Review of an antibody Fv designed against a lambda repressor-like regulator

The target was a lambda repressor-like predicted transcriptional regulator from Microbacterium, possibly a single domain of it: MDHSLAKLTADKVAASILRAGRSKASVASAAGIPNSTFGRKIDGHVEFTLGELLRVARAVGVSPSEYVPAEFVEAKAA

The starting design was an antibody Fv: VH: QVQLQESGPGLVKPSQTLSLTCTVSAYSISRDYEWNWIRQHPGKGLEWIGYIDYEGYTDYNPSLKSRVTISRDTSKNQFSLKLSSVTAADTAVYYCARLGASNYFDSWGQGTTLTVSS VL: DIQMTQSPSSLSASVGDRVTITCRASQNIEDSVAWYQQKPGKVPKPLIYSASTLQSGVPSRFSGSGSGTDFTLTISSLQPEDVATYFCHQNLSSHDTFGAGTKLELK

Computed backbone of the complex, before any changes:
């Protein structure tokens, strides 16, 4: 497992929750993720699944593209 | 509708290992949620033992952690409790239960009584 | 770990009485509280989750309130079938904890 990638995504998720003025517990509940599971994933110890990232983004009100590393953003061709 | 059913021995001798299995129907234990063991001593309250989650991660009550292992067999949709070195103090009704999306135990088994006696 | 202090440990009340049971958490748990009813010889049944949300099929005489550290379960008008033990439960941390329970009896 790429620890730095999991941590990067987790930090982006945590930042989006903070900017939205939400608690971690309220976002976890809205995303249907148990609090203990969310805690492990937001700390970067375990990766979020793609489905979880989508549900979290919807719960927070942001695009799920905010949670991908810059390496995943496709450079626009010509 | 998810259903949980405990199975295991009704009687275990001191110093042995208790082994219980929870069979889950109508919902996959590897899809979502946390799959928990909870016990209740005679005439007493509820004590959380631990869980295994949909990804296989476990966590345990610190007071029991040195004696507890929770595992699963996803092909049978079952999860199991092993509690080692039992004493009379482990006599209780043991429940399996699902912690659902709203972070409460939304489904419970019927419970199974375990008596620790010589 | 988060401790849940439930009171009273037991109480007797008459049909029609308003009954109040409280739980206090050792630290702020937001609204991460559930309440369960356990009738004699039966499995616990969820009543309330997220501090105040009534579980489907639970009579409207049951209600929950509170946030932070102080939580209350209320039965607005006690019925004979409400004889049971009631438990609060926190799930903000990974280590679930329950209150010690309140045994409710009829006078």

HC and LC mark the binder's heavy and light chains, and numbering runs sequentially along each chain. All structures and binding effects described here were computed, not measured.

The site took in the target's helical Ser29, a loop from Gly32 to Pro34, and the following helix bearing Asn35, Ser36, Thr37, Arg40 and Lys41, along with Ser23, Val46 and Glu52. In the starting model, HC Asp53 and Glu55 of CDR-H2 formed salt bridges with target Arg40 and Lys41, respectively, flanked by HC Tyr51, Tyr54 and Tyr57. HC Glu34 lay against target Pro34 and hydrogen-bonded to Ser36 and Thr37. HC Asn103 and LC Asn91 met target Asn35, LC Ser94 rested on target Ser36, and LC Glu30 bonded to target Ser23.

The first variant carried HC D59N in CDR-H2, where the aspartate had no lasting contact with the target. It came out ahead in the prediction and became the working design. HC Asn59 only grazed target Ser36, but HC Leu99 now packed against target Pro34 and HC Ala101 against target Gly32. Meanwhile, target Ser36 lost its hydrogen bond with HC Glu34 and its packing with LC Ser94. Removing the charge may have helped indirectly, by letting CDR-H3 settle onto the target loop.

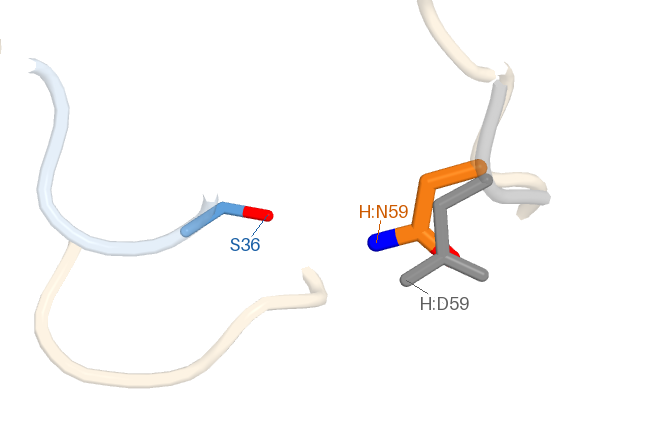
HC D59N is shown beside target Ser36, with the old side chain in gray, the new one in orange and the target in blue. The close-ups each come from a single predicted structure, whose polar contacts are dashed; a bond that most other predictions lack is treated as absent in the text.

HC S102R replaced a CDR-H3 serine that made no consistent contact. Predicted binding was essentially unchanged, and the serine stayed. The arginine just brushed target Ser29, apparently finding no partner for its charge.

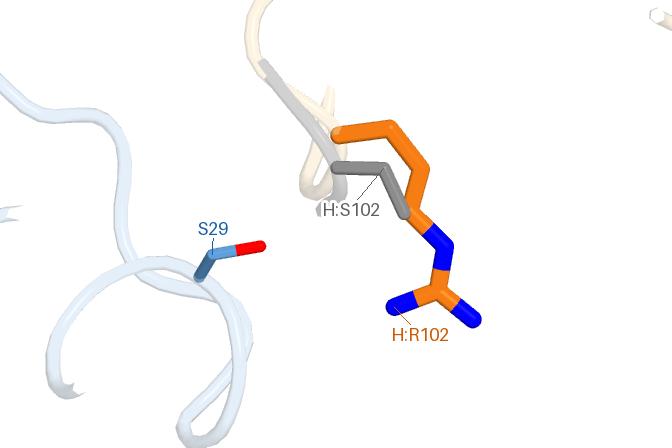
HC S102R is shown with target Ser29.

LC S94T added a methyl group to a CDR-L3 serine that by now only skimmed target Ser36. The calculation had no real preference, so the substitution was not kept. The threonine did pack against Ser36, but that small contact seemed to be worth little.

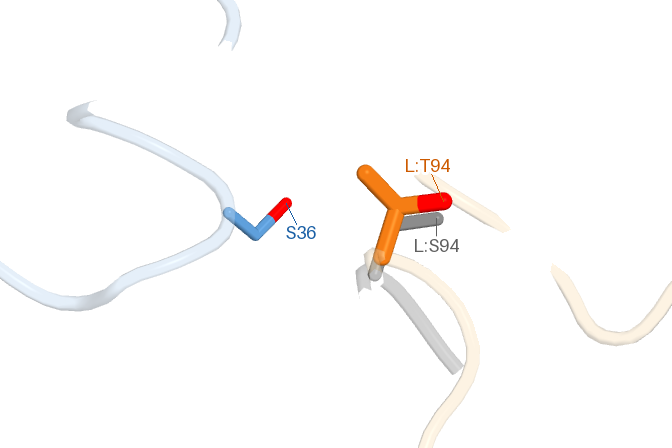
LC S94T is shown with target Ser36.

The next variant combined HC N103Q with LC I29V. HC Asn103, in CDR-H3, had packed against target Pro34 and Asn35 and bonded to the Asn35 backbone, while LC Ile29, in CDR-L1, had no stable contact. The pair was predicted to strengthen binding, and both entered the working design. HC Gln103 kept the old contacts and added hydrogen bonds to target Ser29, the Asn35 side chain and the Ile33 backbone. LC Val29 stayed out of the interface. Glutamine's extra methylene probably brought its amide within reach of these polar groups, although neither substitution was tested alone.

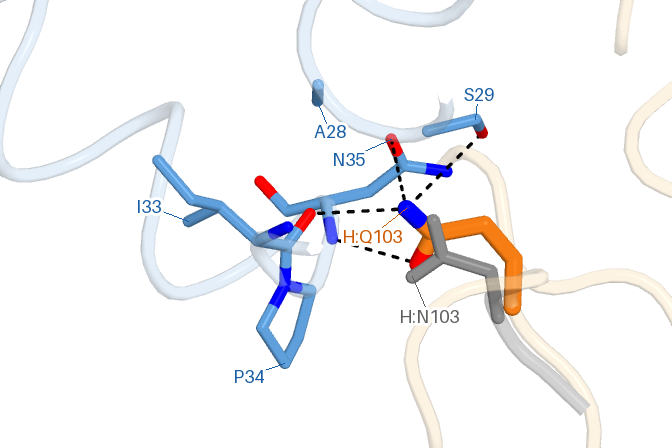
HC N103Q is shown among target Ala28, Ser29, Ile33, Pro34 and Asn35.

HC Y57E put an acid in place of a ring that lay across target Arg40 and Val46. Predicted binding was reduced, and the tyrosine was retained. The glutamate still touched Arg40, but it formed no salt bridge and lost Val46. A nearby opposite charge was apparently no substitute for the ring's broad packing surface.

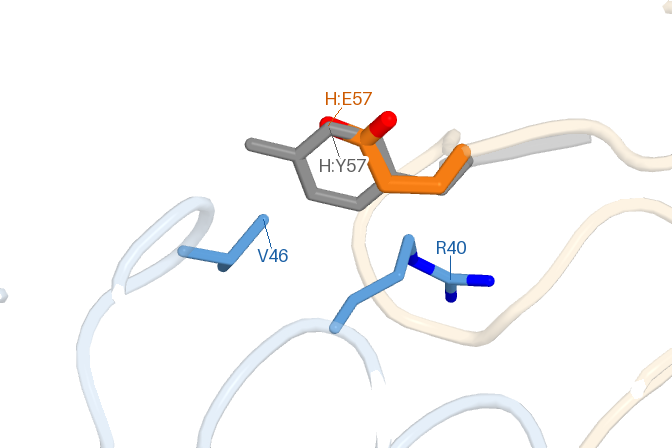
HC Y57E is shown with target Arg40 and Val46.

LC S94T was then tried on the updated working design, where the serine still made only glancing contact with target Ser36. It came out about level in the prediction and was left aside. This time the threonine engaged Ser36 no more than the serine had.

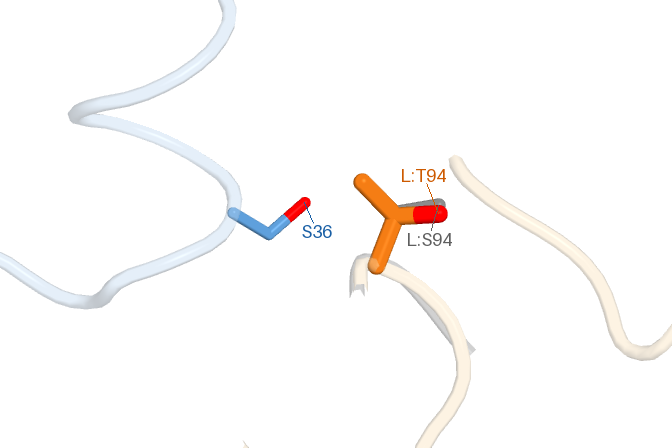
LC S94T is shown next to target Ser36.

HC Y54R changed a tyrosine that packed against target Thr37 and hydrogen-bonded to both Lys41 and Glu52. The calculation disfavored it, and it was dropped. The arginine formed a salt bridge with target Glu52, but gave up the Thr37 packing and placed a positive charge near Lys41. A neutral hydroxyl, able to donate and accept hydrogen bonds, probably suited this pair of opposite charges better.

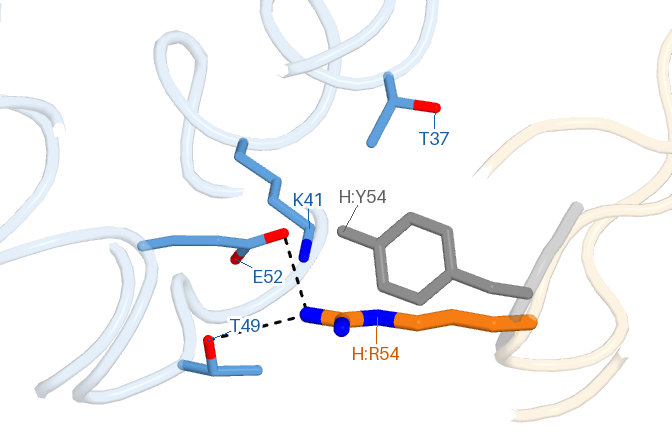
HC Y54R is shown with target Thr37, Lys41, Thr49 and Glu52.

LC N91K altered a CDR-L3 residue whose backbone bonded to target Asn35. The variant came out far behind in the prediction and was discarded. The backbone bond survived, and both the lysine and HC Glu34 gained hydrogen bonds to target Ser36. However, HC Glu34 lost its bond to the target Thr37 backbone, and HC Leu99 came off target Pro34. Accommodating the long, charged side chain may have disturbed neighboring contacts worth more than the new ones.

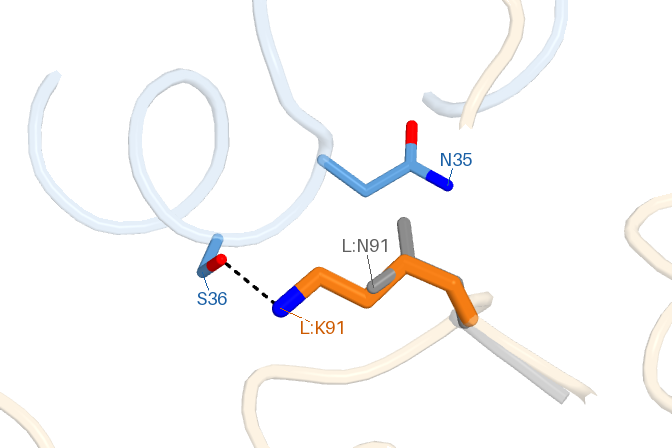
LC N91K is shown with target Asn35 and Ser36.

HC Y57L exchanged the ring spanning target Arg40 and Val46 for a smaller aliphatic group. This was predicted to weaken binding and was not adopted. Leucine held Val46 but lost Arg40, the reverse of glutamate, suggesting that tyrosine's value lay in covering both.

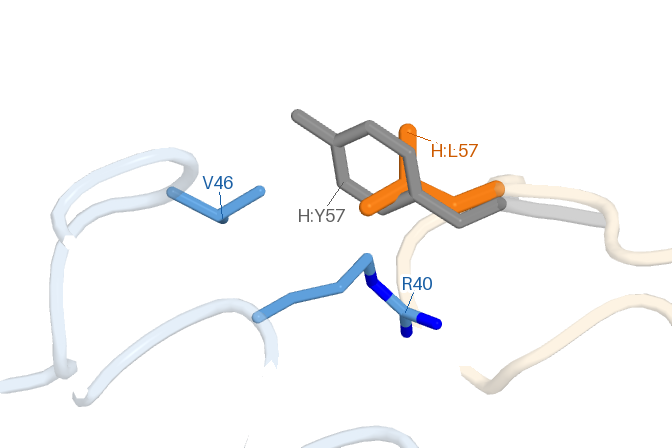
HC Y57L is shown with target Arg40 and Val46.

Another variant paired LC Q55E with LC S94T. The CDR-L2 glutamine had no regular contact, and the serine lightly touched target Ser36. Predicted binding stayed about the same, and neither substitution was carried forward. LC Glu55 found no target partner and LC Thr94 remained marginal, which fitted the lack of effect.

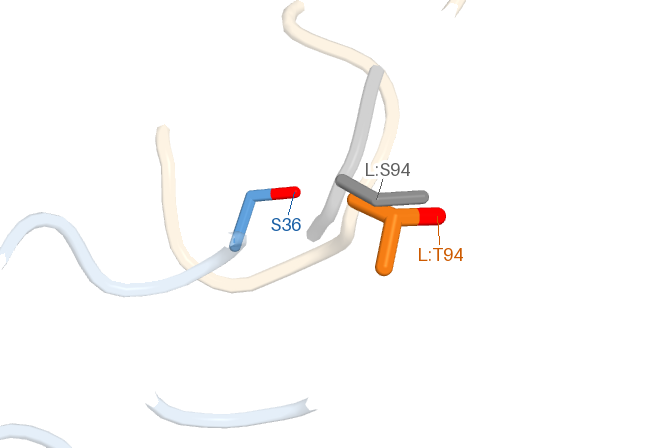
LC S94T is shown alongside target Ser36.

LC D96T replaced a CDR-L3 aspartate that had no persistent contact with the target. The calculation favored it, and it joined the working design. The threonine made no such contact either, so the contacts did not explain the gain. Removing a charge near the interface, or changing the loop's shape, might have contributed.

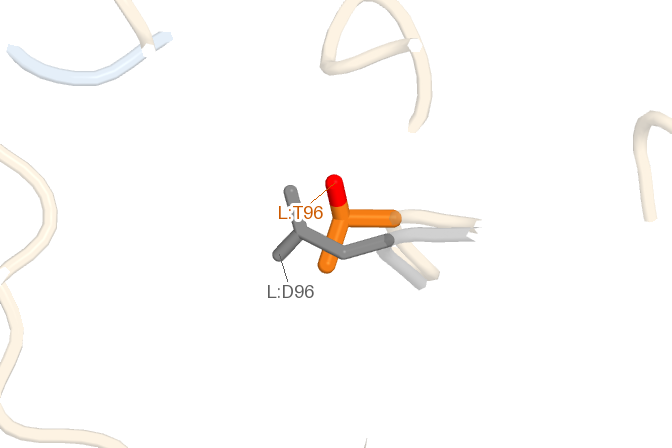
LC D96T is shown with no target residue near enough to draw.

HC Q103F put an aromatic ring in place of the amide that bonded to target Ser29, Ile33 and Asn35, on a side chain lying against Pro34. Predicted binding was greatly reduced, and the glutamine was kept. The complex could not be modelled reliably, so no new contacts could be assigned. Phenylalanine's side chain cannot make those hydrogen bonds, and its bulk may also have been hard to fit.

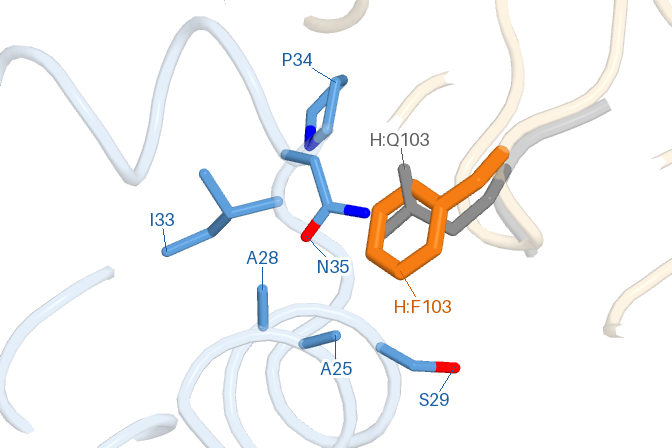
HC Q103F is shown with target Ala25, Ala28, Ser29, Ile33, Pro34 and Asn35.

HC L99I moved the branch point of the CDR-H3 side chain resting on target Pro34. The prediction was about even, and leucine remained in the working design. Isoleucine preserved the packing, while HC Tyr33 also reached Pro34 and LC Ser32 bonded to target Asn35. These additions brought no evident benefit, and either isomer seemed able to cover the proline.

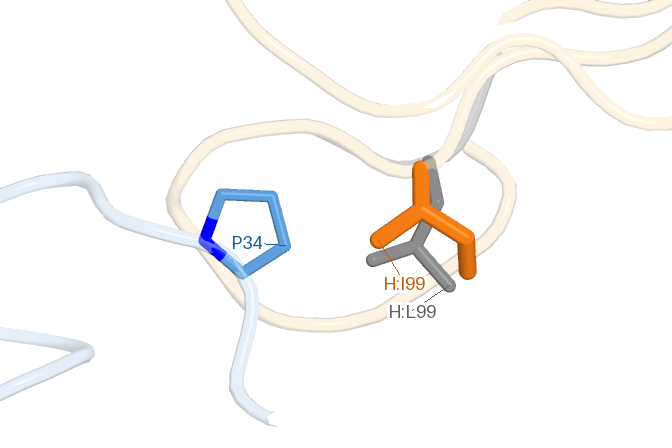
HC L99I is shown with target Pro34.

HC Y54E and HC L99F were made together, changing the tyrosine that engaged target Thr37, Lys41 and Glu52 and the leucine on target Pro34. The calculation strongly disfavored the pair, and neither was kept. HC Phe99 still lay against Pro34, whereas HC Glu54 lost the tyrosine's contacts and sat near the like charge of target Glu52. That pointed to HC Glu54 as the likelier cause, though a cost from the larger phenylalanine could not be excluded.

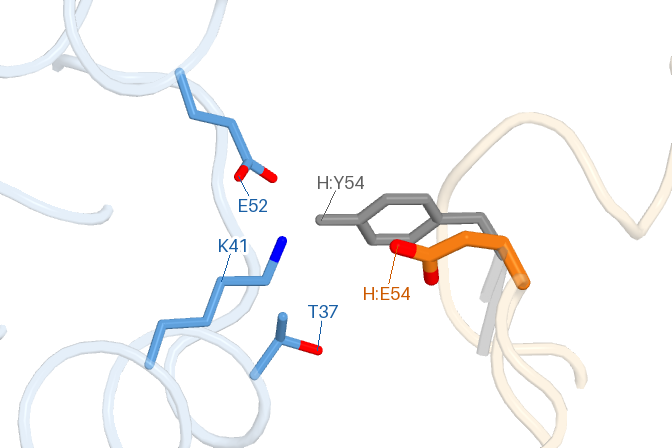
HC Y54E is shown with target Thr37, Lys41 and Glu52.

HC N59K and HC L99G jointly replaced the asparagine grazing target Ser36 and the leucine covering target Pro34. They were predicted to weaken binding sharply, and the working design stood. Neither new residue held a contact, the binder shifted on the target, and HC Gln103 lost its bond to target Ser29. Glycine may have removed a nonpolar support and loosened CDR-H3, but its effect could not be separated from the lysine's.

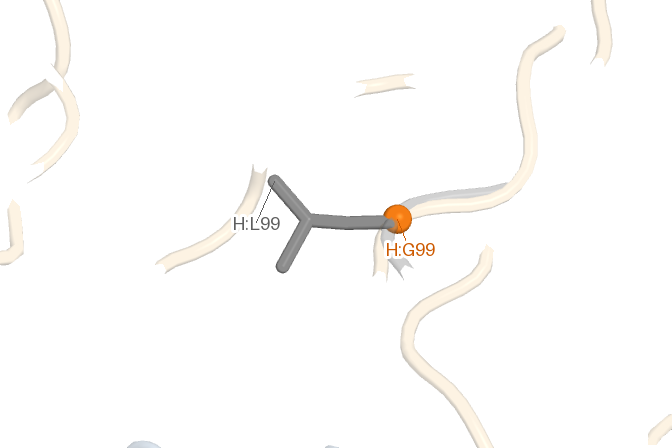
HC L99G is shown with the old binder laid onto the new pose and no target residue near enough to draw.

The best design overall carried HC D59N, HC N103Q, LC I29V and LC D96T: VH: QVQLQESGPGLVKPSQTLSLTCTVSAYSISRDYEWNWIRQHPGKGLEWIGYIDYEGYTNYNPSLKSRVTISRDTSKNQFSLKLSSVTAADTAVYYCARLGASQYFDSWGQGTTLTVSS VL: DIQMTQSPSSLSASVGDRVTITCRASQNVEDSVAWYQQKPGKVPKPLIYSASTLQSGVPSRFSGSGSGTDFTLTISSLQPEDVATYFCHQNLSSHTTFGAGTKLELK

It came out far ahead of the starting design in the prediction, and its interface was modelled with confidence.

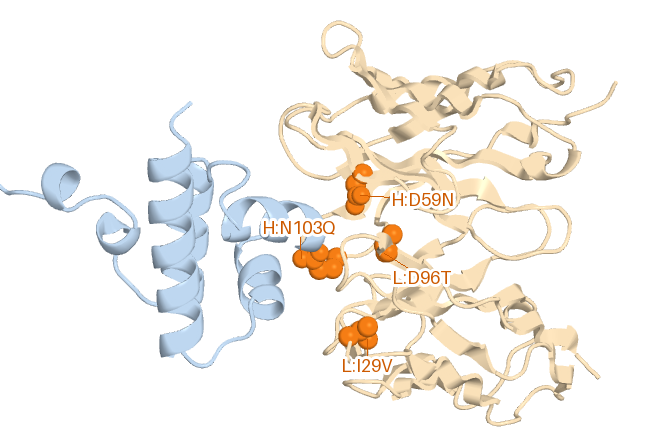
The whole final complex is shown with the target in pale blue, the binder in pale orange and the side chains that differ from the start as orange spheres.

For this target, the predictions favored tyrosine at HC 54, meeting target Thr37, Lys41 and Glu52, and at HC 57, spanning target Arg40 and Val46. They also favored designs with a long, neutral amide at HC 103 to reach target Ser29, Ile33 and Asn35, and with leucine or isoleucine at HC 99 over target Pro34. Small neutral polar residues were preferred to aspartate at HC 59 and LC 96, despite little or no direct contact. HC Glu34, Tyr51, Asp53 and Glu55 and LC Glu30 supplied further polar contacts but were never varied, while the substitutions at HC 102, LC 55 and LC 94 made little predicted difference. The calculations argued against a charge at HC 54, smaller side chains at HC 57, phenylalanine at HC 103, lysine at LC 91, and lysine at HC 59 combined with glycine at HC 99.